# Mutations in a minibinder against heat shock protein 15

Target, heat shock protein 15 from Gammaproteobacteria: MDLNADTPLRVDRWLWFTRFYKTRTLAAAAVSGGHVRINGARARPGQRLQRGDVIEIIKGQLPYKMTVVASPERRGPAPEAQACYEECPAVIERRRQLHQQLKSDRLQMARTAGRPDKHTRRLLRQRNRED

Starting minibinder, 64 residues: GEEEENAIADSLARGFLRRVKRIRARYAGESPETRERVEEMIYVMLPALHREVDAALERYRAAQ

In silico complex, binder last:
Amino acid sequence: MDLNADTPLRVDRWLWFTRFYKTRTLAAAAVSGGHVRINGARARPGQRLQRGDVIEIIKGQLPYKMTVVASPERRGPAPEAQACYEECPAVIERRRQLHQQLKSDRLQMARTAGRPDKHTRRLLRQRNRED
Amino acid sequence: GEEEENAIADSLARGFLRRVKRIRARYAGESPETRERVEEMIYVMLPALHREVDAALERYRAAQ
């Protein structure tokens, strides 16, 4: 009995209720900013979801891809939220790999905190040459 | 607390949404190619919003 699977819920509220974003307004910003796709197309503000829709988001430079199983009634605890979708396993693995790489990059940047040094200037020169 | 943190995040997110609305209106009469480049610009602005939110929340938490 999947009562919430047939209820049309706006994508920004669904993303908020399922805990992908801290607030509904942040979820709305992600939709408006082009970081949310529904069934391969850029999500429109106010677009409503159906069970079986495939959502792709970029959050913190990390990809997420999930299939809607249900629309929750509220922003509940994480287990309730996680029951409302099924994630794509390949994207889970890609996200894990990217997370490790970004974490490593942040630690490198923290070691050069403050003024740009020779290392940072080399990276900027290398980027310019690759064009 | 959590309510104050959400208010901080929402204030910044609403500012982002107002800025996006103004930018889209400014270029609404331009070519499809130009509007697409505007959308690409908006796309890269969102990470900056998230960094601003994270920084504001860090400052708030440190002041508690």

The site centers on a target helix running from T25 to G33 and its flanking loops. Binder helix 1 lies along this helix, with D10 hydrogen-bonded to target T23 and T25. Binder helix 2 covers target G34 and H35, and salt bridges reach target K22 and R42. All structures here are modeled, so every effect on binding is a prediction rather than a measurement. Residues belong to the binder unless marked as the target's.

## 1. F16->Y

With F16->Y in helix 1, the design is expected to be a stronger binder than the start. Both rings rest on target A29, so the contacts do not explain the gain, though a hydroxyl may suit a partly exposed position. This design becomes the current lead.

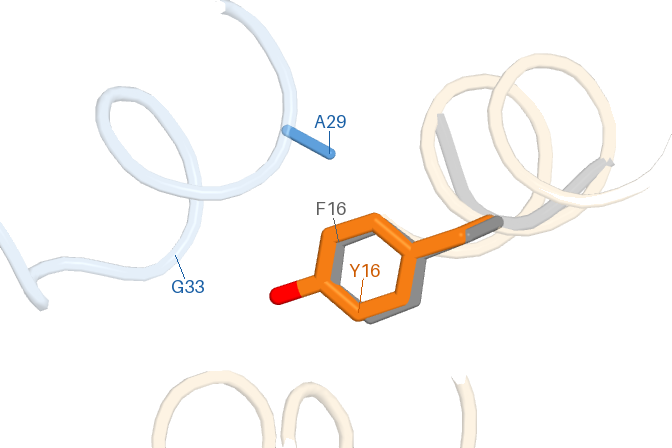
F16->Y near target A29 and G33, with the old binder overlaid on the new pose (old side chain gray, new orange, target residues blue). These views use one predicted model apiece and draw its polar contacts as dashes; the text goes by what most predictions agree on, which may be fewer bonds.

## 2. Y16->V

Y16->V is predicted to be very harmful. Tyrosine lies against target A29, whereas the valine design has no reliable placement on the target. Valine is probably too short to replace the ring, and its branching suits helices poorly. Y16 stays.

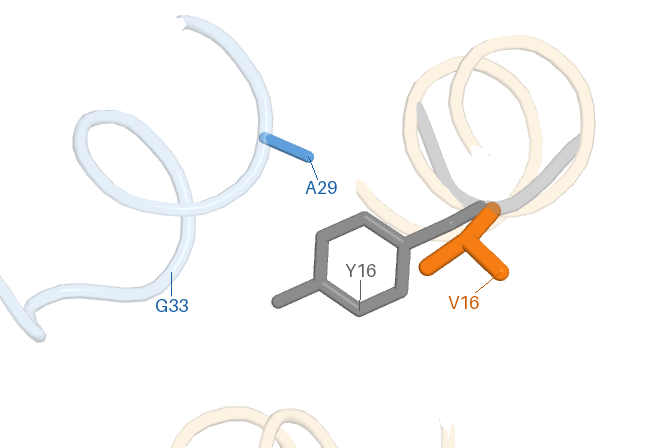
Y16->V overlaid on the earlier pose, with target A29 and G33.

## 3. V44->R

V44->R in helix 2 is predicted to be helpful. Neither residue touches the target consistently, so the effect is presumably indirect, perhaps through arginine's greater preference for helices. The current lead now carries Y16 and R44.

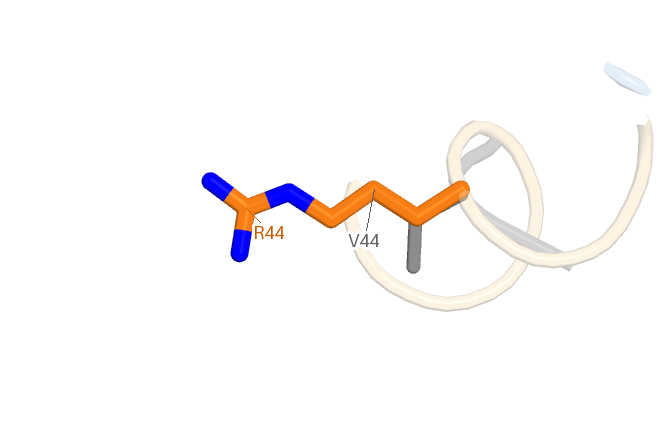
V44->R, with no target residue near enough to draw.

## 4. D10->E

The D10->E design is expected to be a much weaker binder. Glutamate keeps aspartate's hydrogen bonds and packing with target T23 and T25 and adds a bond to the target T25 backbone. I42 and L49 also gain contact with target G33 and L26, respectively. These contacts do not explain the loss, although the longer side chain may fit only with strain. D10 stays.

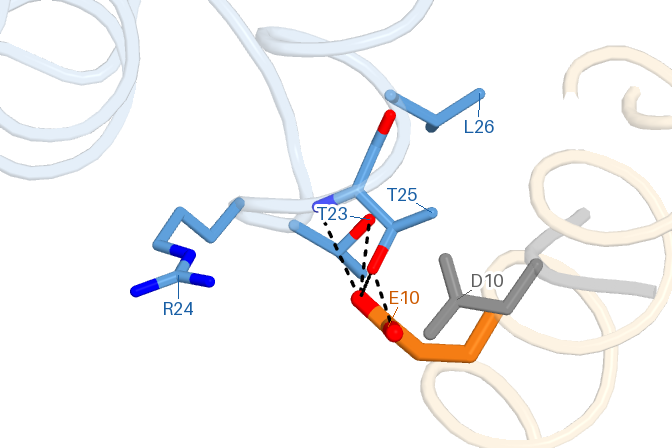
D10->E beside target T23, R24, T25 and L26.

## 5. L17->M, R24->T, L46->R

Together, L17->M, R24->T and L46->R are predicted to be very harmful. In the current lead, L17 touches target A28 and A29, R24 hydrogen-bonds to target S32, and L46 covers target A29, A30 and H35. The variant yields no dependable complex and is dropped. A charge on the alanine patch or a shortened hydrogen-bond donor could be responsible, but the effects cannot be separated.

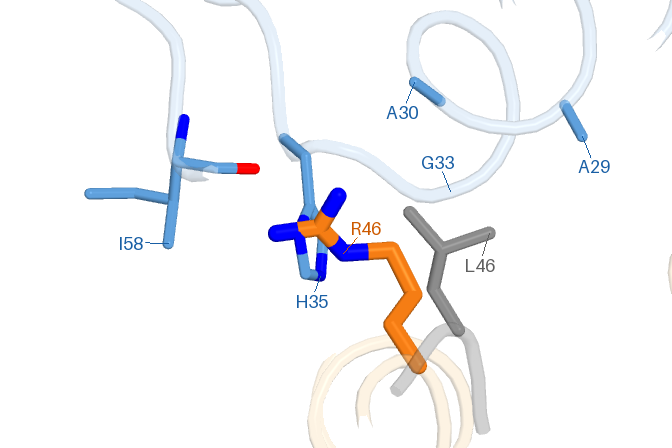
L46->R overlaid on the earlier pose, with target A29, A30, G33, H35 and I58.

## 6. A9->D, D10->R, R14->S

Combining A9->D, D10->R and R14->S in helix 1 is expected to give a much weaker binder. Beforehand, A9 sits against target L26, D10 bonds to target T23 and T25, and R14 grazes target T25. Afterward, the binding mode is uncertain. An acid beside leucine and a reversed charge at position 10 are both plausible causes. None of the mutations is kept.

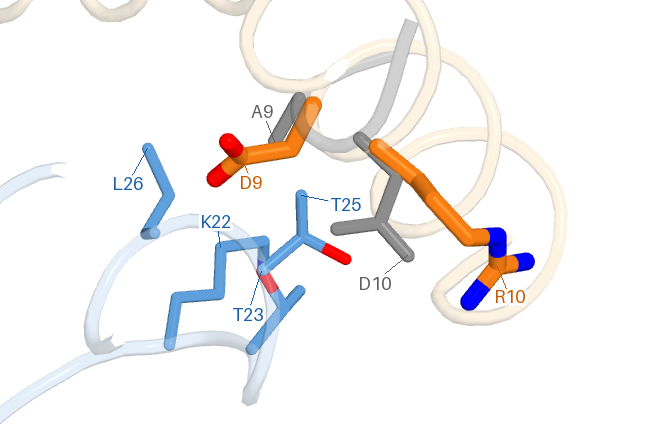
D10->R and A9->D overlaid on the earlier pose, with target K22, T23, T25 and L26.

## 7. R14->N

R14->N is predicted to be harmful. Both side chains only brush target T25, so the contacts offer no explanation. Asparagine is a poor helix former and may destabilize helix 1. R14 stays.

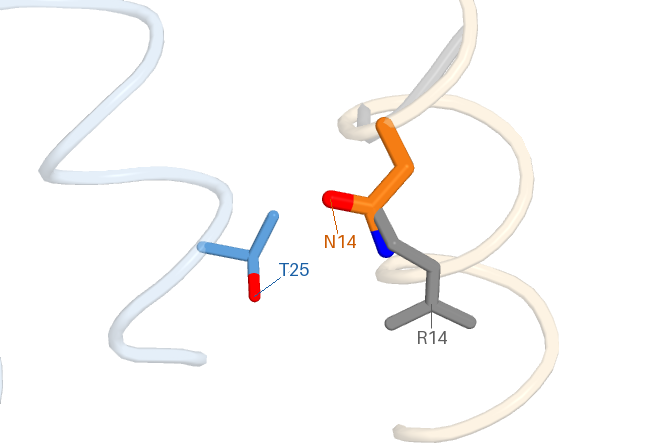
R14->N beside target T25.

## 8. A9->Q, D10->E, L46->Y

The design carrying A9->Q, D10->E and L46->Y is expected to be a much weaker binder. Each larger residue keeps its predecessor's partners, though E10 retains only its hydrogen bonding at target T23. The binder shifts, bringing Y16 and I42 onto target G33 and breaking the salt bridges from E5 to target K22 and from E39 to target R42. Added bulk may displace it, but D10->E is already very unfavorable alone. The current lead stands.

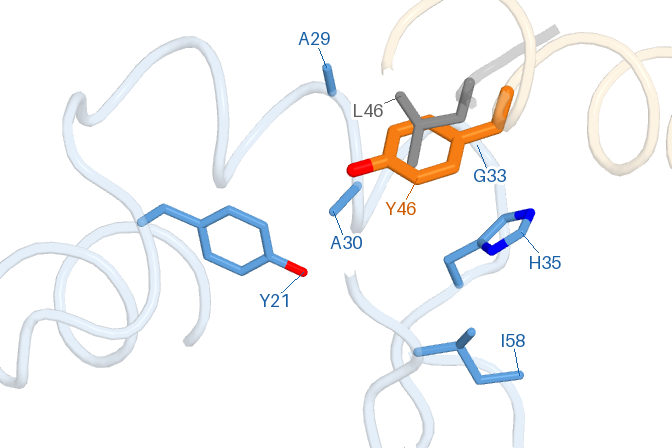
L46->Y among target Y21, A29, A30, G33, H35 and I58.

## 9. D10->Y

D10->Y is predicted to be very harmful and is discarded. Aspartate bonds to target T23 and T25, while tyrosine leaves no well-defined complex. A bulky, neutral ring probably cannot replace a compact carboxylate at the start of the target helix.

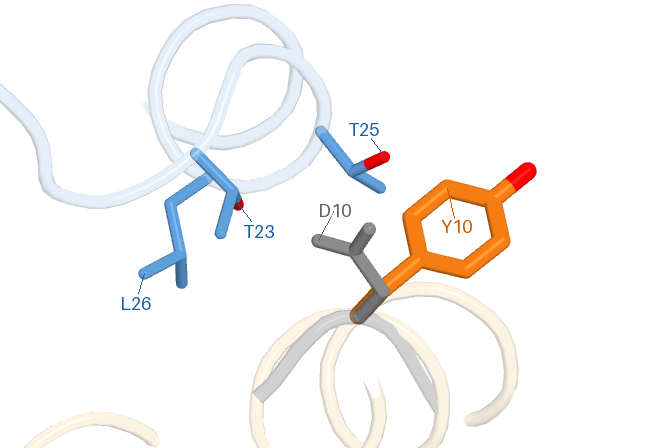
D10->Y overlaid on the earlier pose, with target T23, T25 and L26.

## 10. E2->R, Y16->F, L46->Y

With E2->R, Y16->F and L46->Y, a much weaker binder is expected. E2 has no lasting target contact, while Y16 and L46 both meet target A29. The variant cannot be placed reliably and is set aside. It undoes the favorable first mutation and may crowd position 46, but no single cause is isolated.

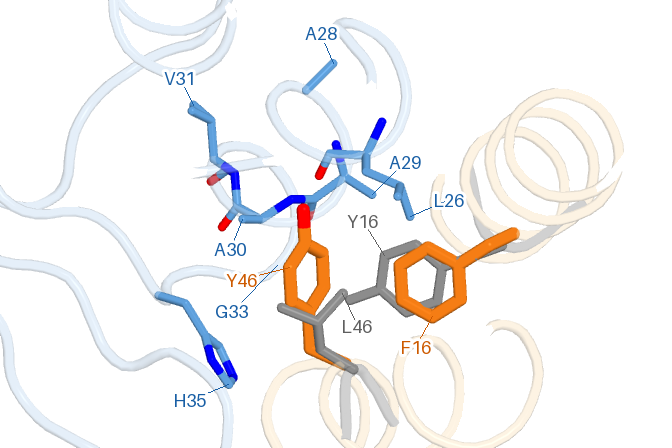
L46->Y and Y16->F overlaid on the earlier pose, with target L26, A28, A29, A30, V31, G33 and H35.

## 11. L17->A

L17->A is predicted to be very harmful. Leucine reaches from helix 1 to target A28 and A29, whereas alanine makes no consistent contact. These small target residues apparently need a longer nonpolar partner, and L17 stays.

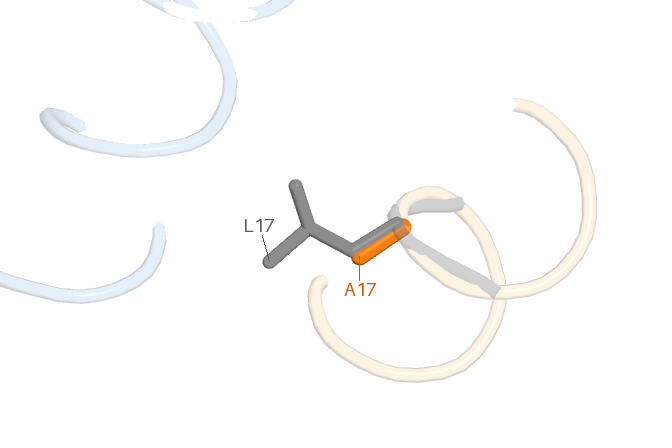
L17->A, with the old binder overlaid on the new pose and no target residue near enough to draw.

## 12. A13->L

A13->L is expected to make a much weaker binder. Alanine nestles against target T25 and L26, and with leucine no convincing complex emerges. The binder and target helices probably approach too closely here for a larger side chain. A13 stays.

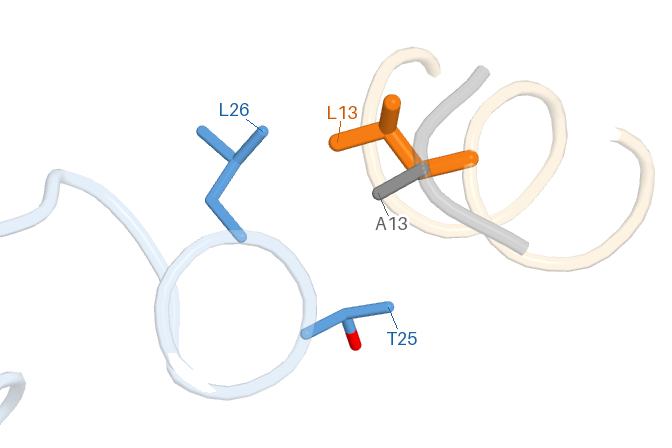
A13->L overlaid on the earlier pose, with target T25 and L26.

## 13. N6->S, L17->F, L57->F

The combination of N6->S, L17->F and L57->F is predicted to be very harmful. The original residues contact target T23, the target A28/A29 pair and target K22, respectively. The variant's placement is uncertain. The rings may be too bulky or the serine too short, and none of the mutations is kept.

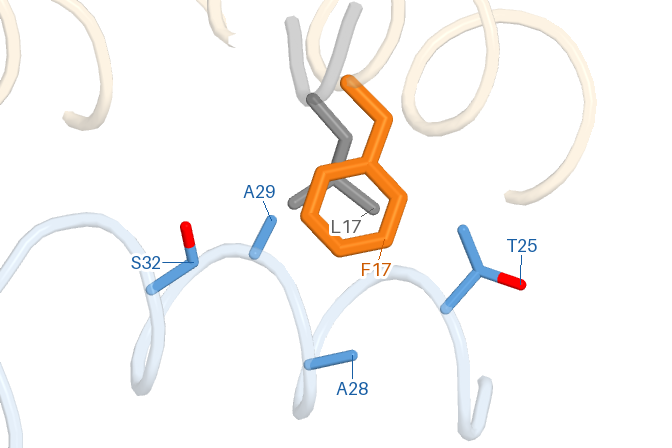
L17->F near target T25, A28, A29 and S32.

## 14. E5->K, R14->V, Y16->I

A design with E5->K, R14->V and Y16->I is expected to be a much weaker binder. It has no trustworthy bound structure and is dropped. Lysine replaces the acid paired with target K22, valine replaces a marginal contact with target T25, and isoleucine removes the ring on target A29. Repulsion, lost packing and a less stable helix could all contribute.

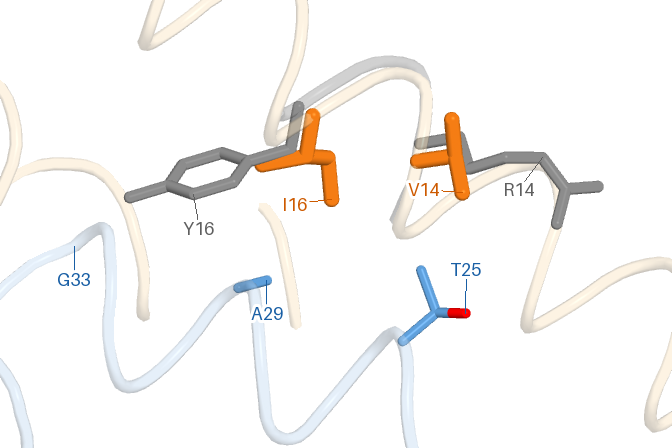
Y16->I and R14->V overlaid on the earlier pose, with target T25, A29 and G33.

## 15. D10->S

D10->S is predicted to be very harmful, leaving the binding mode unresolved. Serine can hydrogen-bond but may not span target T23 and T25. Since glutamate and tyrosine also fare poorly, the site seems to require both the length and the charge of aspartate. D10 stays.

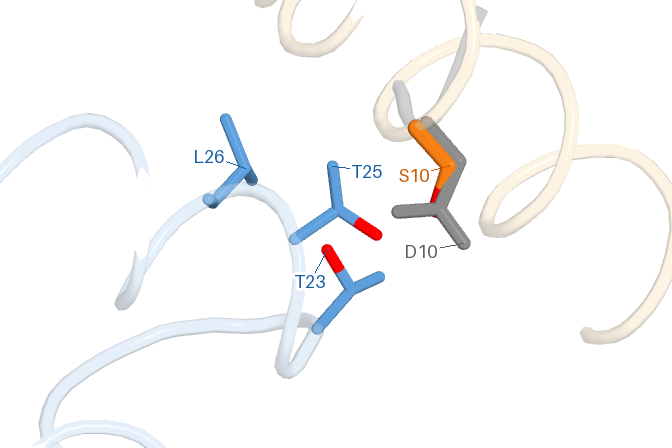
D10->S overlaid on the earlier pose, with target T23, T25 and L26.

## 16. L46->G, P47->I, H50->E

Together, L46->G, P47->I and H50->E in helix 2 are predicted to be helpful. The packing of L46 against target A29, A30 and H35, and of P47 against target H35, dwindles to glancing contact with that histidine. Where H50 only skims target Y21, E50 hydrogen-bonds to the backbone of target G60. The new bond, or removal of a helix-distorting proline, may outweigh the lost packing, but no mutation can be credited alone. This design becomes the current lead.

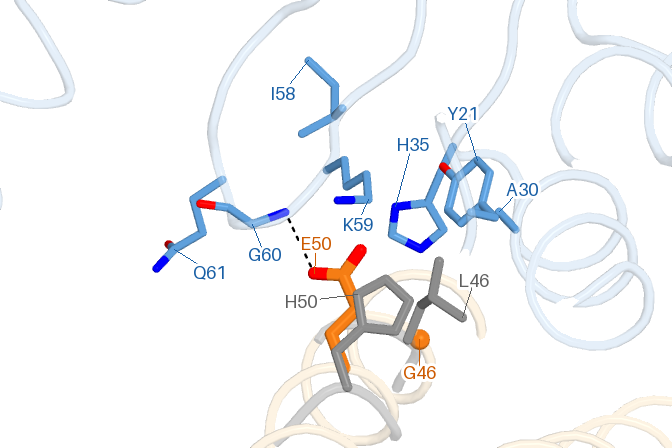
L46->G and H50->E with target Y21, A30, H35, I58, K59, G60 and Q61.

## 17. E5->L

E5->L is predicted to be harmless but brings no gain. Its salt bridge with target K22 gives way to a faint contact. E2 gains a salt bridge and N6 a hydrogen bond to that lysine, which probably compensates. The current lead keeps E5.

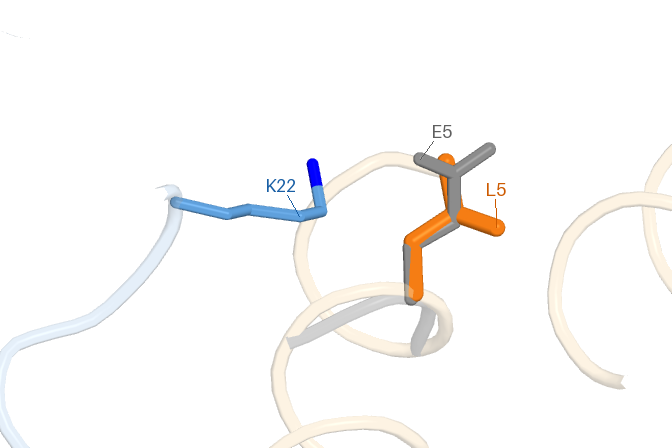
E5->L beside target K22.

## 18. R14->Y

R14->Y is expected to leave binding about the same. Tyrosine lies against target T25, which arginine hardly reaches, but D10 loses its own packing there. The two changes may cancel, and R14 stays.

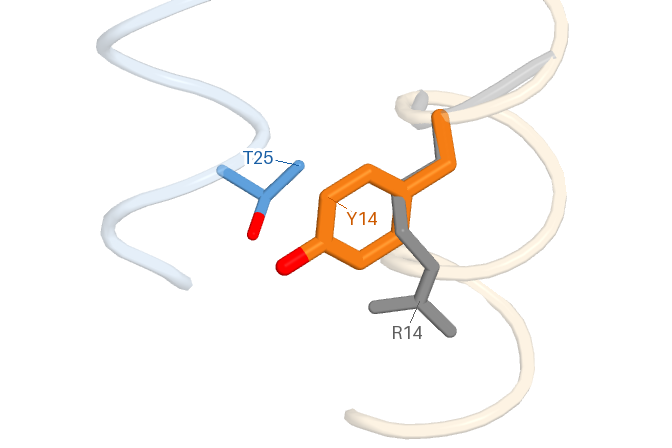
R14->Y beside target T25, with the old binder overlaid on the new pose.

## The final design and what the target favors

Design 16 is the best overall and is expected to be a much stronger binder than the start. It carries F16->Y, V44->R, L46->G, P47->I and H50->E.

Final sequence: GEEEENAIADSLARGYLRRVKRIRARYAGESPETRERVEEMIYRMGIALEREVDAALERYRAAQ

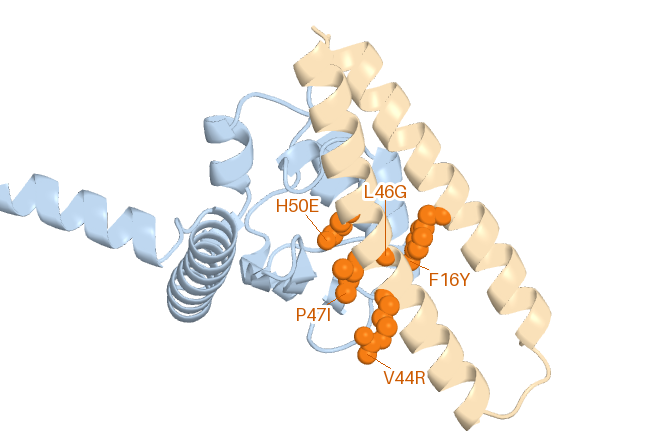
The final complex, with the target pale blue, the binder pale orange and side chains that differ from the start as orange spheres.

The predictions favor a closely fitted helix 1. They call for aspartate at position 10 to bond with target T23 and T25, and a small alanine at 13 against target T25 and L26. Over target A29, they favor leucine at 17 and an aromatic ring at 16, preferably tyrosine. Positions 5 and 14 are more tolerant, accepting leucine and tyrosine, respectively.

On helix 2, the predictions favor arginine at 44 and the set G46, I47 and E50, with the glutamate reaching the target G60 backbone. The final interface also pairs A9 with target L26, R24 with target S32, E39 with target R42, and Y43 with target G34 and H35, although none of these positions is tested alone.

The changes to avoid are replacing D10, even with glutamate, enlarging A13, shrinking Y16 or L17, and placing asparagine at 14. Added contacts do not by themselves mean stronger predicted binding, and side-chain size and fit appear to matter more.